# Side-chain replacements in a minibinder against a CGNR zinc finger protein

The starting design was an 85-residue minibinder that lay against its target, a zinc finger CGNR domain-containing protein, with a helix and several strands.

Target sequence: MHLNPYGEDAVKLAADLANRRPADACELTDRCRAAGLVVEGPATPEDLERTGEVLDAWEKVVDTTDEHERAELVNRMLAAAAAYPRMTNHVGTGWHLHYRDAGQPLGGVLFSLIAVGTALHLAGRGVHRLRRCAVTECTTIFADTSRTGRQRYCSPRCANRDAVRRHRARVA

Starting binder sequence: MRIEEFERSFPVSGDPDDPPLELRVRVEFPTDDETEYRIRIEVRDGDRVYVFVFDHPPGSRPANNFDANYALASALLVVLRARNR

Predicted starting complex, target first:
Amino acid sequence: MHLNPYGEDAVKLAADLANRRPADACELTDRCRAAGLVVEGPATPEDLERTGEVLDAWEKVVDTTDEHERAELVNRMLAAAAAYPRMTNHVGTGWHLHYRDAGQPLGGVLFSLIAVGTALHLAGRGVHRLRRCAVTECTTIFADTSRTGRQRYCSPRCANRDAVRRHRARVA
Amino acid sequence: MRIEEFERSFPVSGDPDDPPLELRVRVEFPTDDETEYRIRIEVRDGDRVYVFVFDHPPGSRPANNFDANYALASALLVVLRARNR
């Protein structure tokens, strides 16, 4: 395992789920597992509903252009996120958490992962690095992990579509 | 035993009287198949240090990035909640 210091895995999962909302709890389960998240049992209808609520809040973060408002929305998500670790106080100065892969609801797990991962991504890489594709008819959300932070398109395919459209408009 | 770790400052606000949290994440793998691991997370908030230890029992499955991400998310949310009372 290699640690991902920018929360990229969680943000990429959020974008994948937001870009094509799961049709049901079974699809939600399968897509989270395919992304590498351990899901102990099948997601429930409540997990699907909770995930929808998380993604609705998250898309407001994506669509907000004002940096202060965006940070405020992220802070609201952080405040609403649940924490499930068990805490113990050791001899000395630390609290110890004992985490087991035990039946925590997938909706809550996703809420925590998405909220913190988004905060880490935006704080570490910049608030502007979460946006929609520049192609007008494309609504795809992407995380900009490029060195420059100036990625405009979700994919090379959309970049080509825009270039072809601009060429055709000039010669028409 | 293999060890992976990283350090990161996590800004809480832009106020100079509210310095960033200092995060240190350490993942220990006592076996080569990486089915047993321990994730230790330190969150330093000024003079306070919170320590979180997450154990994954042997033989269940290999650790992945989401195990570490969830551990970090859980730890950070606890500290942020403590700051907000």

The binder's helix set F66, Y70, A73 and L77 against a largely nonpolar surface that included target V109, L113 and V116. Its first strand ran past target L3, P5 and Y6, and its fourth lay beside target H96, L97 and Y99.

All structures and effects on binding described here are computed predictions, presumably reasonable but never measured. Each mutant was compared with the reference, meaning the best design up to that point, and every replacement was made in the binder.

## N65M

With N65M, the modelled interface deteriorated. In the binder's helix, N65 had hydrogen-bonded to target D9 and the backbone of target H2. A methionine side chain cannot donate such bonds, which may explain why the mutant could not be placed reliably on the target.

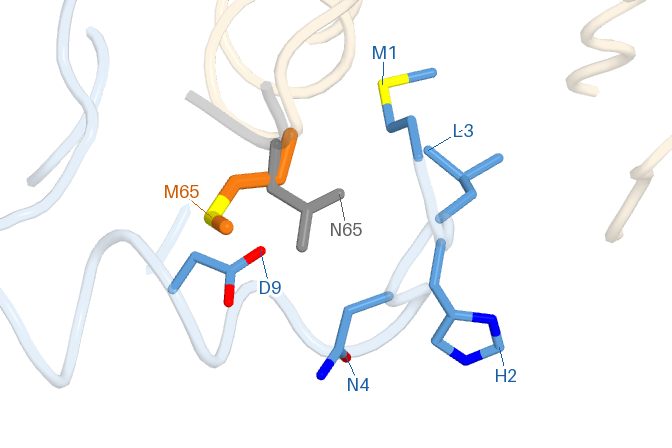
N65M is shown near target H2 and D9, with the old side chain gray, the new one orange and target residues blue. Dashes in these pictures mark polar contacts in a single prediction; the text follows the consensus of the predictions, so the two can differ.

## A73G

The modelled interface also deteriorated with A73G. The methyl group of this helix residue had rested on target S112 and V116, and without it the binder's position was uncertain. Glycine probably left a gap, and its flexibility may have destabilized the helix.

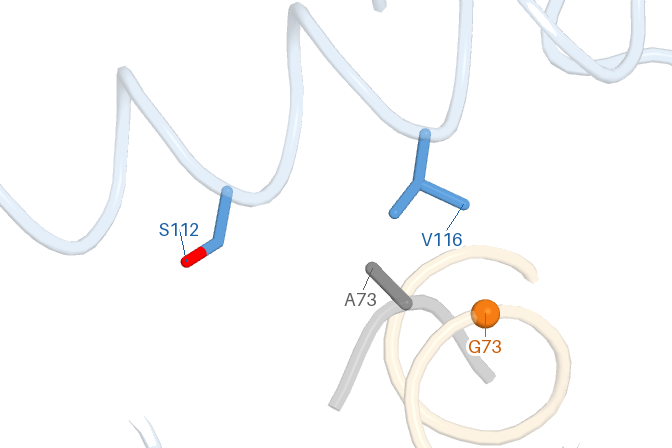
A73G is shown with target S112 and V116.

## A73L

A73L made the modelled interface deteriorate as well. No dependable arrangement emerged, but leucine plausibly needed more room than target S112 and V116 allowed. Taken with the glycine result, this suggested a space about the size of a methyl group.

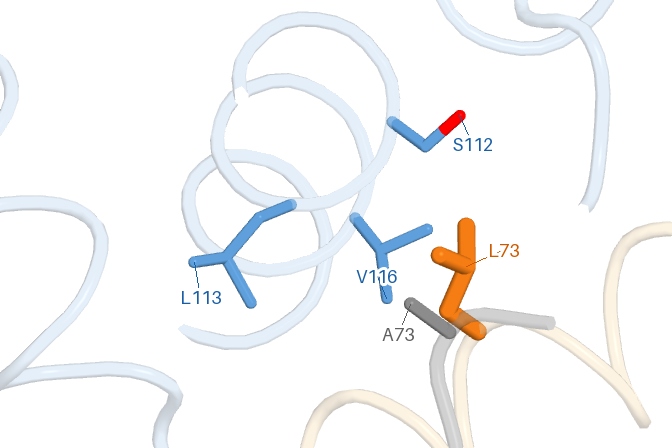
A73L is shown with target S112, L113 and V116.

## R61N+Y70F

Under R61N+Y70F, the modelled interface deteriorated sharply. Binder loop residue R61 had touched target V38, while binder Y70 had nestled among target Y99, V109 and L113 and hydrogen-bonded to target Q104. The pair shortened one side chain and took the hydroxyl from the other. The complex was too uncertain to show new contacts, and this mutant alone could not separate the two effects.

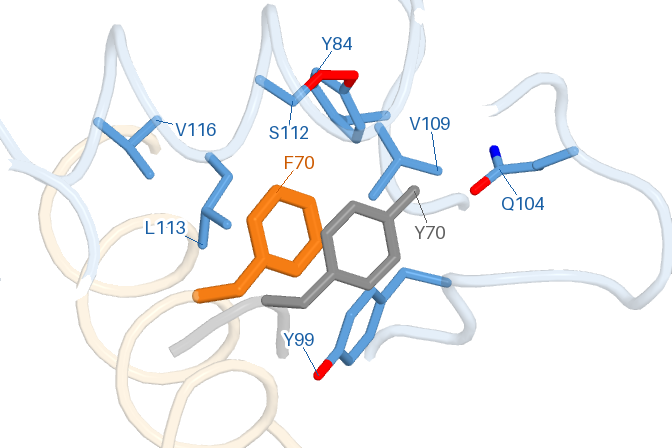
Y70F is shown with target Y99, Q104, V109 and L113.

## E4T

E4T left the modelled interface essentially unchanged. On the binder's first strand, glutamate had hydrogen-bonded to the backbone of target L3, which threonine only grazed. Binder R8 also lost its packing against target Y6. Neither contact appeared essential, and the starting design remained the reference.

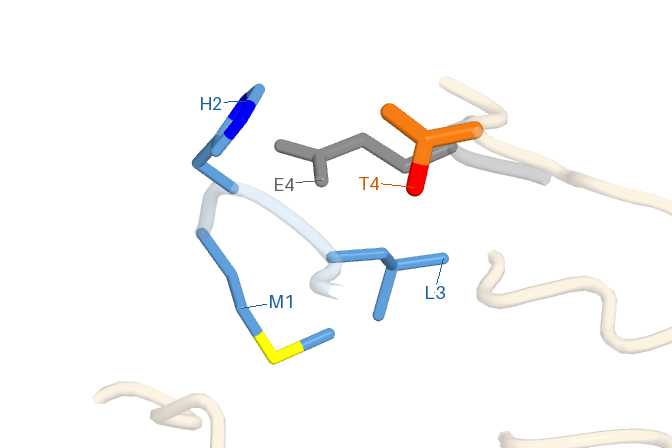
E4T is shown with target M1, H2 and L3.

## L72D

A large deterioration of the modelled interface followed L72D. Binder L72 had only brushed target L120, so direct contact hardly explained why the mutant found no settled position. Aspartate is costly to bury and forms helices poorly, so it may have disturbed the binder's own fold.

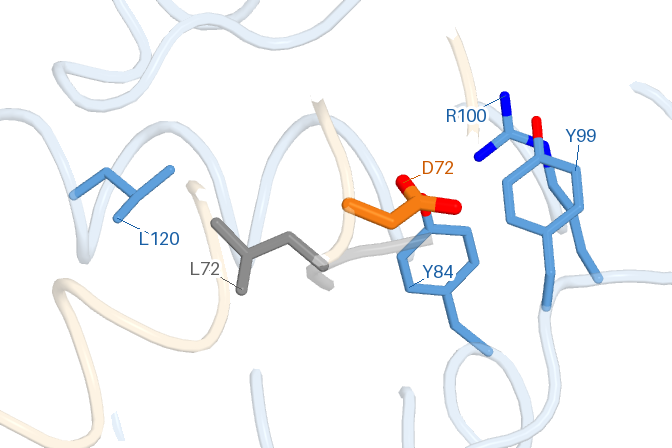
L72D is shown with target Y84, Y99, R100 and L120.

## Y70F

With Y70F alone, the modelled interface deteriorated. Phenylalanine kept the ring but lacked the hydroxyl needed to bond to target Q104, and the binder could not be placed with confidence. The hydroxyl therefore seemed useful. The greater loss with R61N+Y70F suggested that R61N had added harm in that pair.

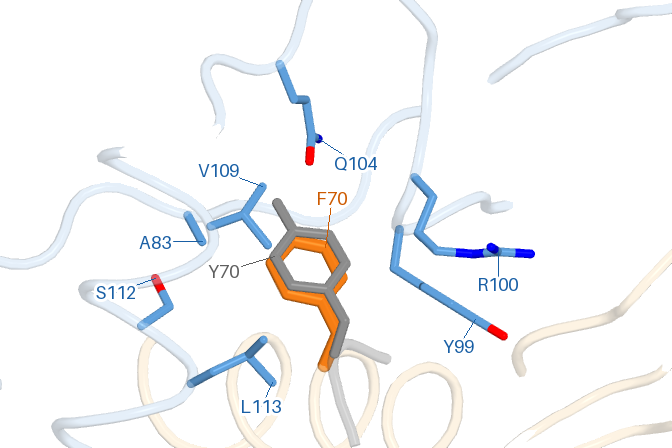
Y70F is shown among target Y99, Q104, V109 and L113.

## L77Y

The modelled interface deteriorated when L77Y was introduced. From the binder's helix, leucine had fitted between target L78 and A81 on one helix and target S112 and V116 on another. The mutant gave no trustworthy complex, perhaps because a rigid ring with a polar tip was too large for that groove.

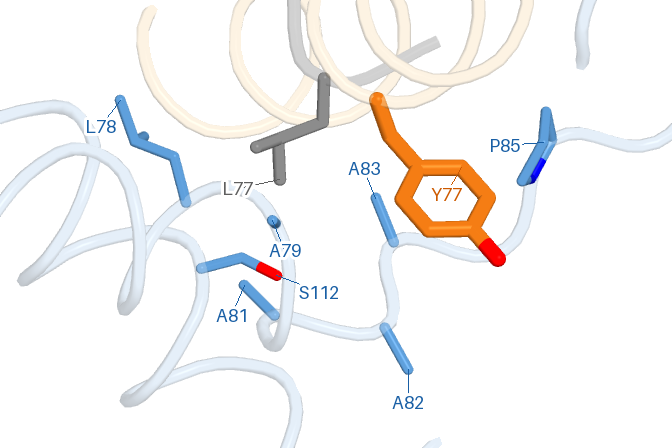
L77Y is shown with target L78, A81, A82 and S112.

## A68V+S74Q

With A68V+S74Q, the modelled interface improved greatly. Both original helix residues had scarcely reached the target, A68 near target L3 and S74 near target A83 and P85. Valine now packed against target L3, while the longer glutamine hydrogen-bonded to target R86 and S112.

Nearby, binder F52 gained contact with target W95, and binder L77 exchanged target L78 for A82 and R86. Binder V78 lost target M87, and binder R81 lost its bond to the backbone of target A81. Better filling of underused space probably outweighed these losses, although neither replacement was tested alone. This mutant became the reference.

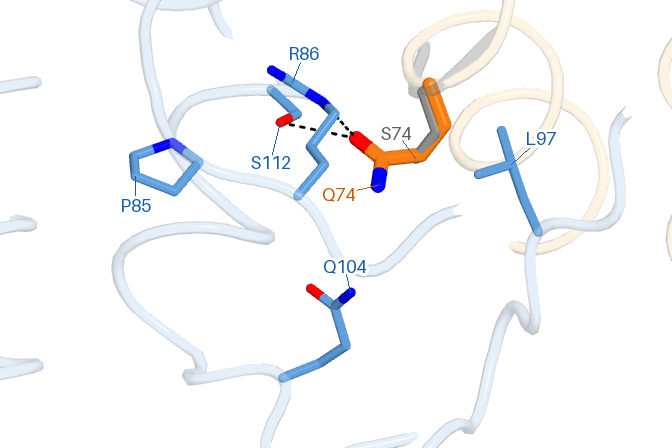
S74Q is shown with target P85, R86 and S112.

## F10L

F10L improved the modelled interface further. In the reference, this first-strand phenylalanine had touched target L78, A119 and L120. Leucine kept only A119 and L120, and binder P11 lost its contact with target A123. The contacts did not explain the gain, though a smaller nonpolar side chain may have sat more comfortably. F10L was carried forward.

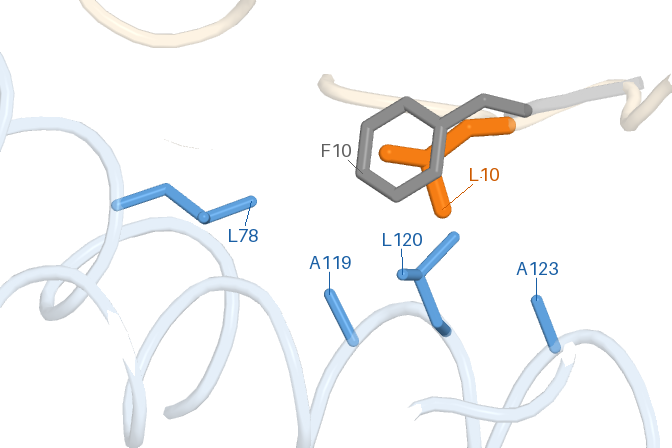
F10L is shown with target L78, A119, L120 and A123.

## R81V

The modelled interface held about steady with R81V. Arginine had reached from the binder's helix to target A82 and the backbone of target A83, whereas valine made no lasting contact. Other contacts shifted both ways: binder E4 gained a bond to the backbone of target L3, for example, while binder V51 lost a backbone bond to target W95. The arginine seemed dispensable, but the reference kept it.

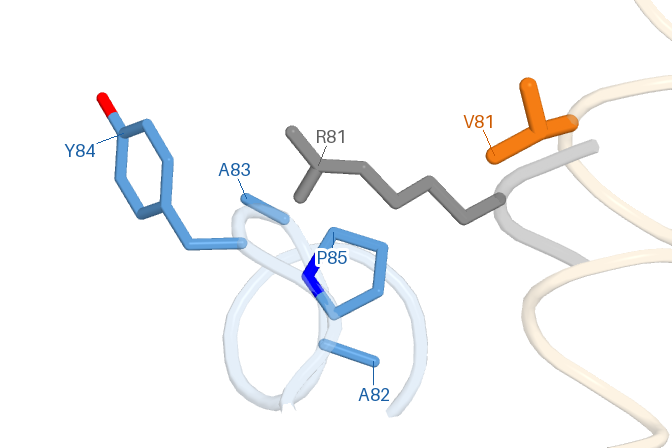
R81V is shown with target A82, A83, Y84 and P85.

## N65D+Y70L

N65D+Y70L caused the modelled interface to deteriorate. Binder N65 had bonded to the backbones of target H2 and N4. Aspartate kept only the N4 bond and brought a negative charge close to target D9. Leucine at binder position 70 retained target V109 and L113 but traded target Y99 for L37, and binder D67 lost its bond to target Y99. Charge repulsion, lost aromatic packing or both could have been responsible.

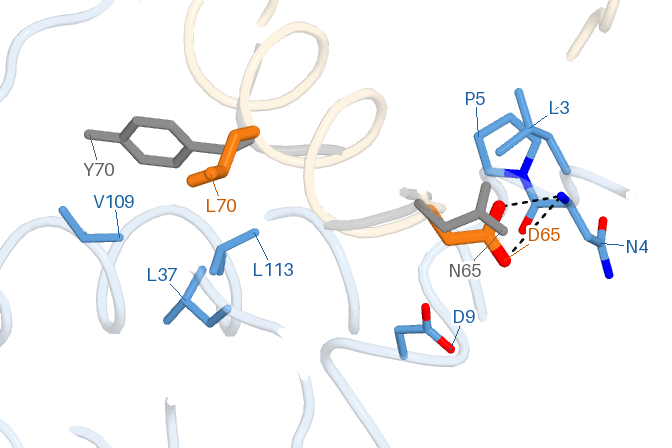
N65D+Y70L is shown with target N4, D9, L37, V109 and L113.

## F6M+N64F

The modelled interface deteriorated severely with F6M+N64F. On the binder's first strand, methionine preserved contact with target L3 and P5 and added target Y6. In the loop before the binder's helix, phenylalanine gave up asparagine's hydrogen bond to the backbone of target G36 and leaned on target M1, which binder V68 no longer touched. The lost bond was a plausible cause, but F6M could not be excluded.

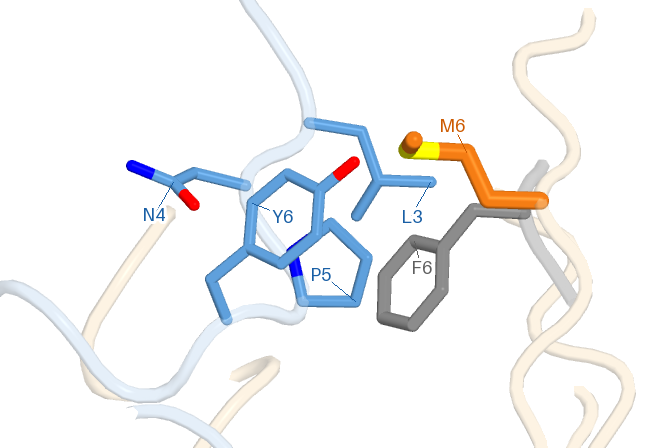
F6M is shown with target L3, N4, P5 and Y6.

## A71V

A71V brought an improvement in the modelled interface. Alanine at this helix position had made no consistent target contact, and valine only skimmed target L97. The clearer changes lay elsewhere: binder R2 and E34 bonded to the backbone of target M1, and binder F29 packed against that residue, while binder D67 lost its bond to target Y99. Valine may have acted indirectly by adjusting how the binder sat. This mutant became the reference.

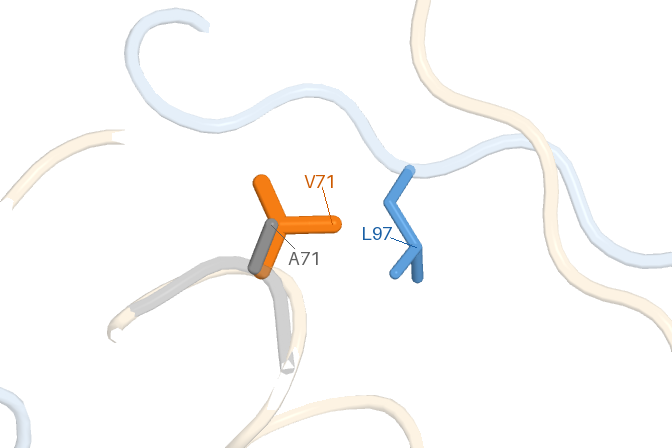
A71V is shown with target L97.

## L10S+V12M

After L10S+V12M, the modelled interface deteriorated markedly. Binder L10 had covered target A119 and L120, whereas serine made only glancing contact with target A123. In the adjoining binder loop, V12 had lightly touched target N75 and L78, and methionine instead reached target L120. The pair probably covered this nonpolar patch less well, though each replacement's share was unresolved.

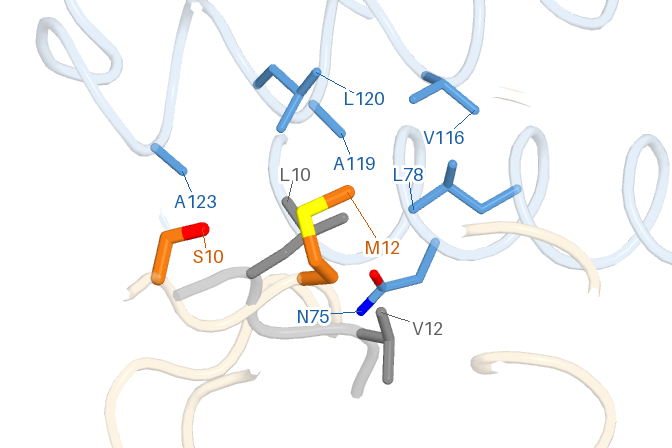
L10S+V12M is shown with target N75, L78, A119, L120 and A123.

## The final design

The best design carried F10L+A68V+A71V+S74Q. Its modelled interface was greatly improved over the start and was predicted with confidence.

Final binder sequence: MRIEEFERSLPVSGDPDDPPLELRVRVEFPTDDETEYRIRIEVRDGDRVYVFVFDHPPGSRPANNFDVNYVLAQALLVVLRARNR

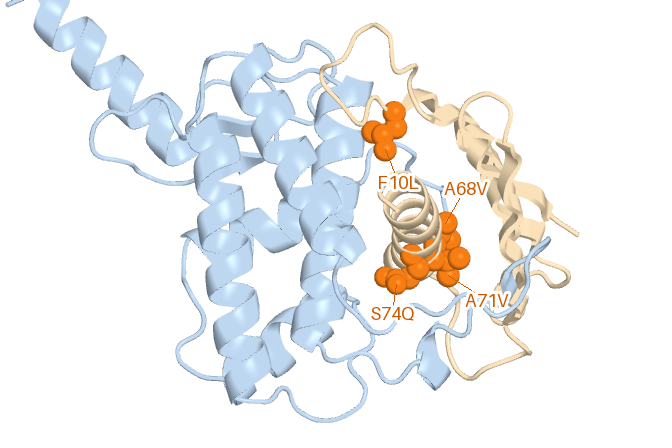
The final complex is shown with the target pale blue, the binder pale orange and side chains that differ from the start as orange spheres.

## What the target wants from a binder

The predictions favored a closely fitted binder helix, with alanine at 73 against target S112 and V116, leucine at 77 in the neighboring groove, and tyrosine at 70 offering both a ring and a hydroxyl. Valine at 68 and glutamine at 74 were favored as a pair, reaching target L3 and S112, and valine at 71 helped despite little direct contact.

Around this core, they favored a neutral hydrogen-bonding asparagine at binder position 65, probably another at 64, and leucine at 10 over target A119 and L120. Binder F66 packed broadly and binder V53 paired with the target strand at W95 and L97, although neither was varied.

The predictions argued against shrinking or enlarging binder A73, putting tyrosine at 77, removing the hydroxyl at 70 or placing aspartate at 72. Less directly, the paired replacements warned against a negative charge beside target D9 and a small polar residue at binder position 10.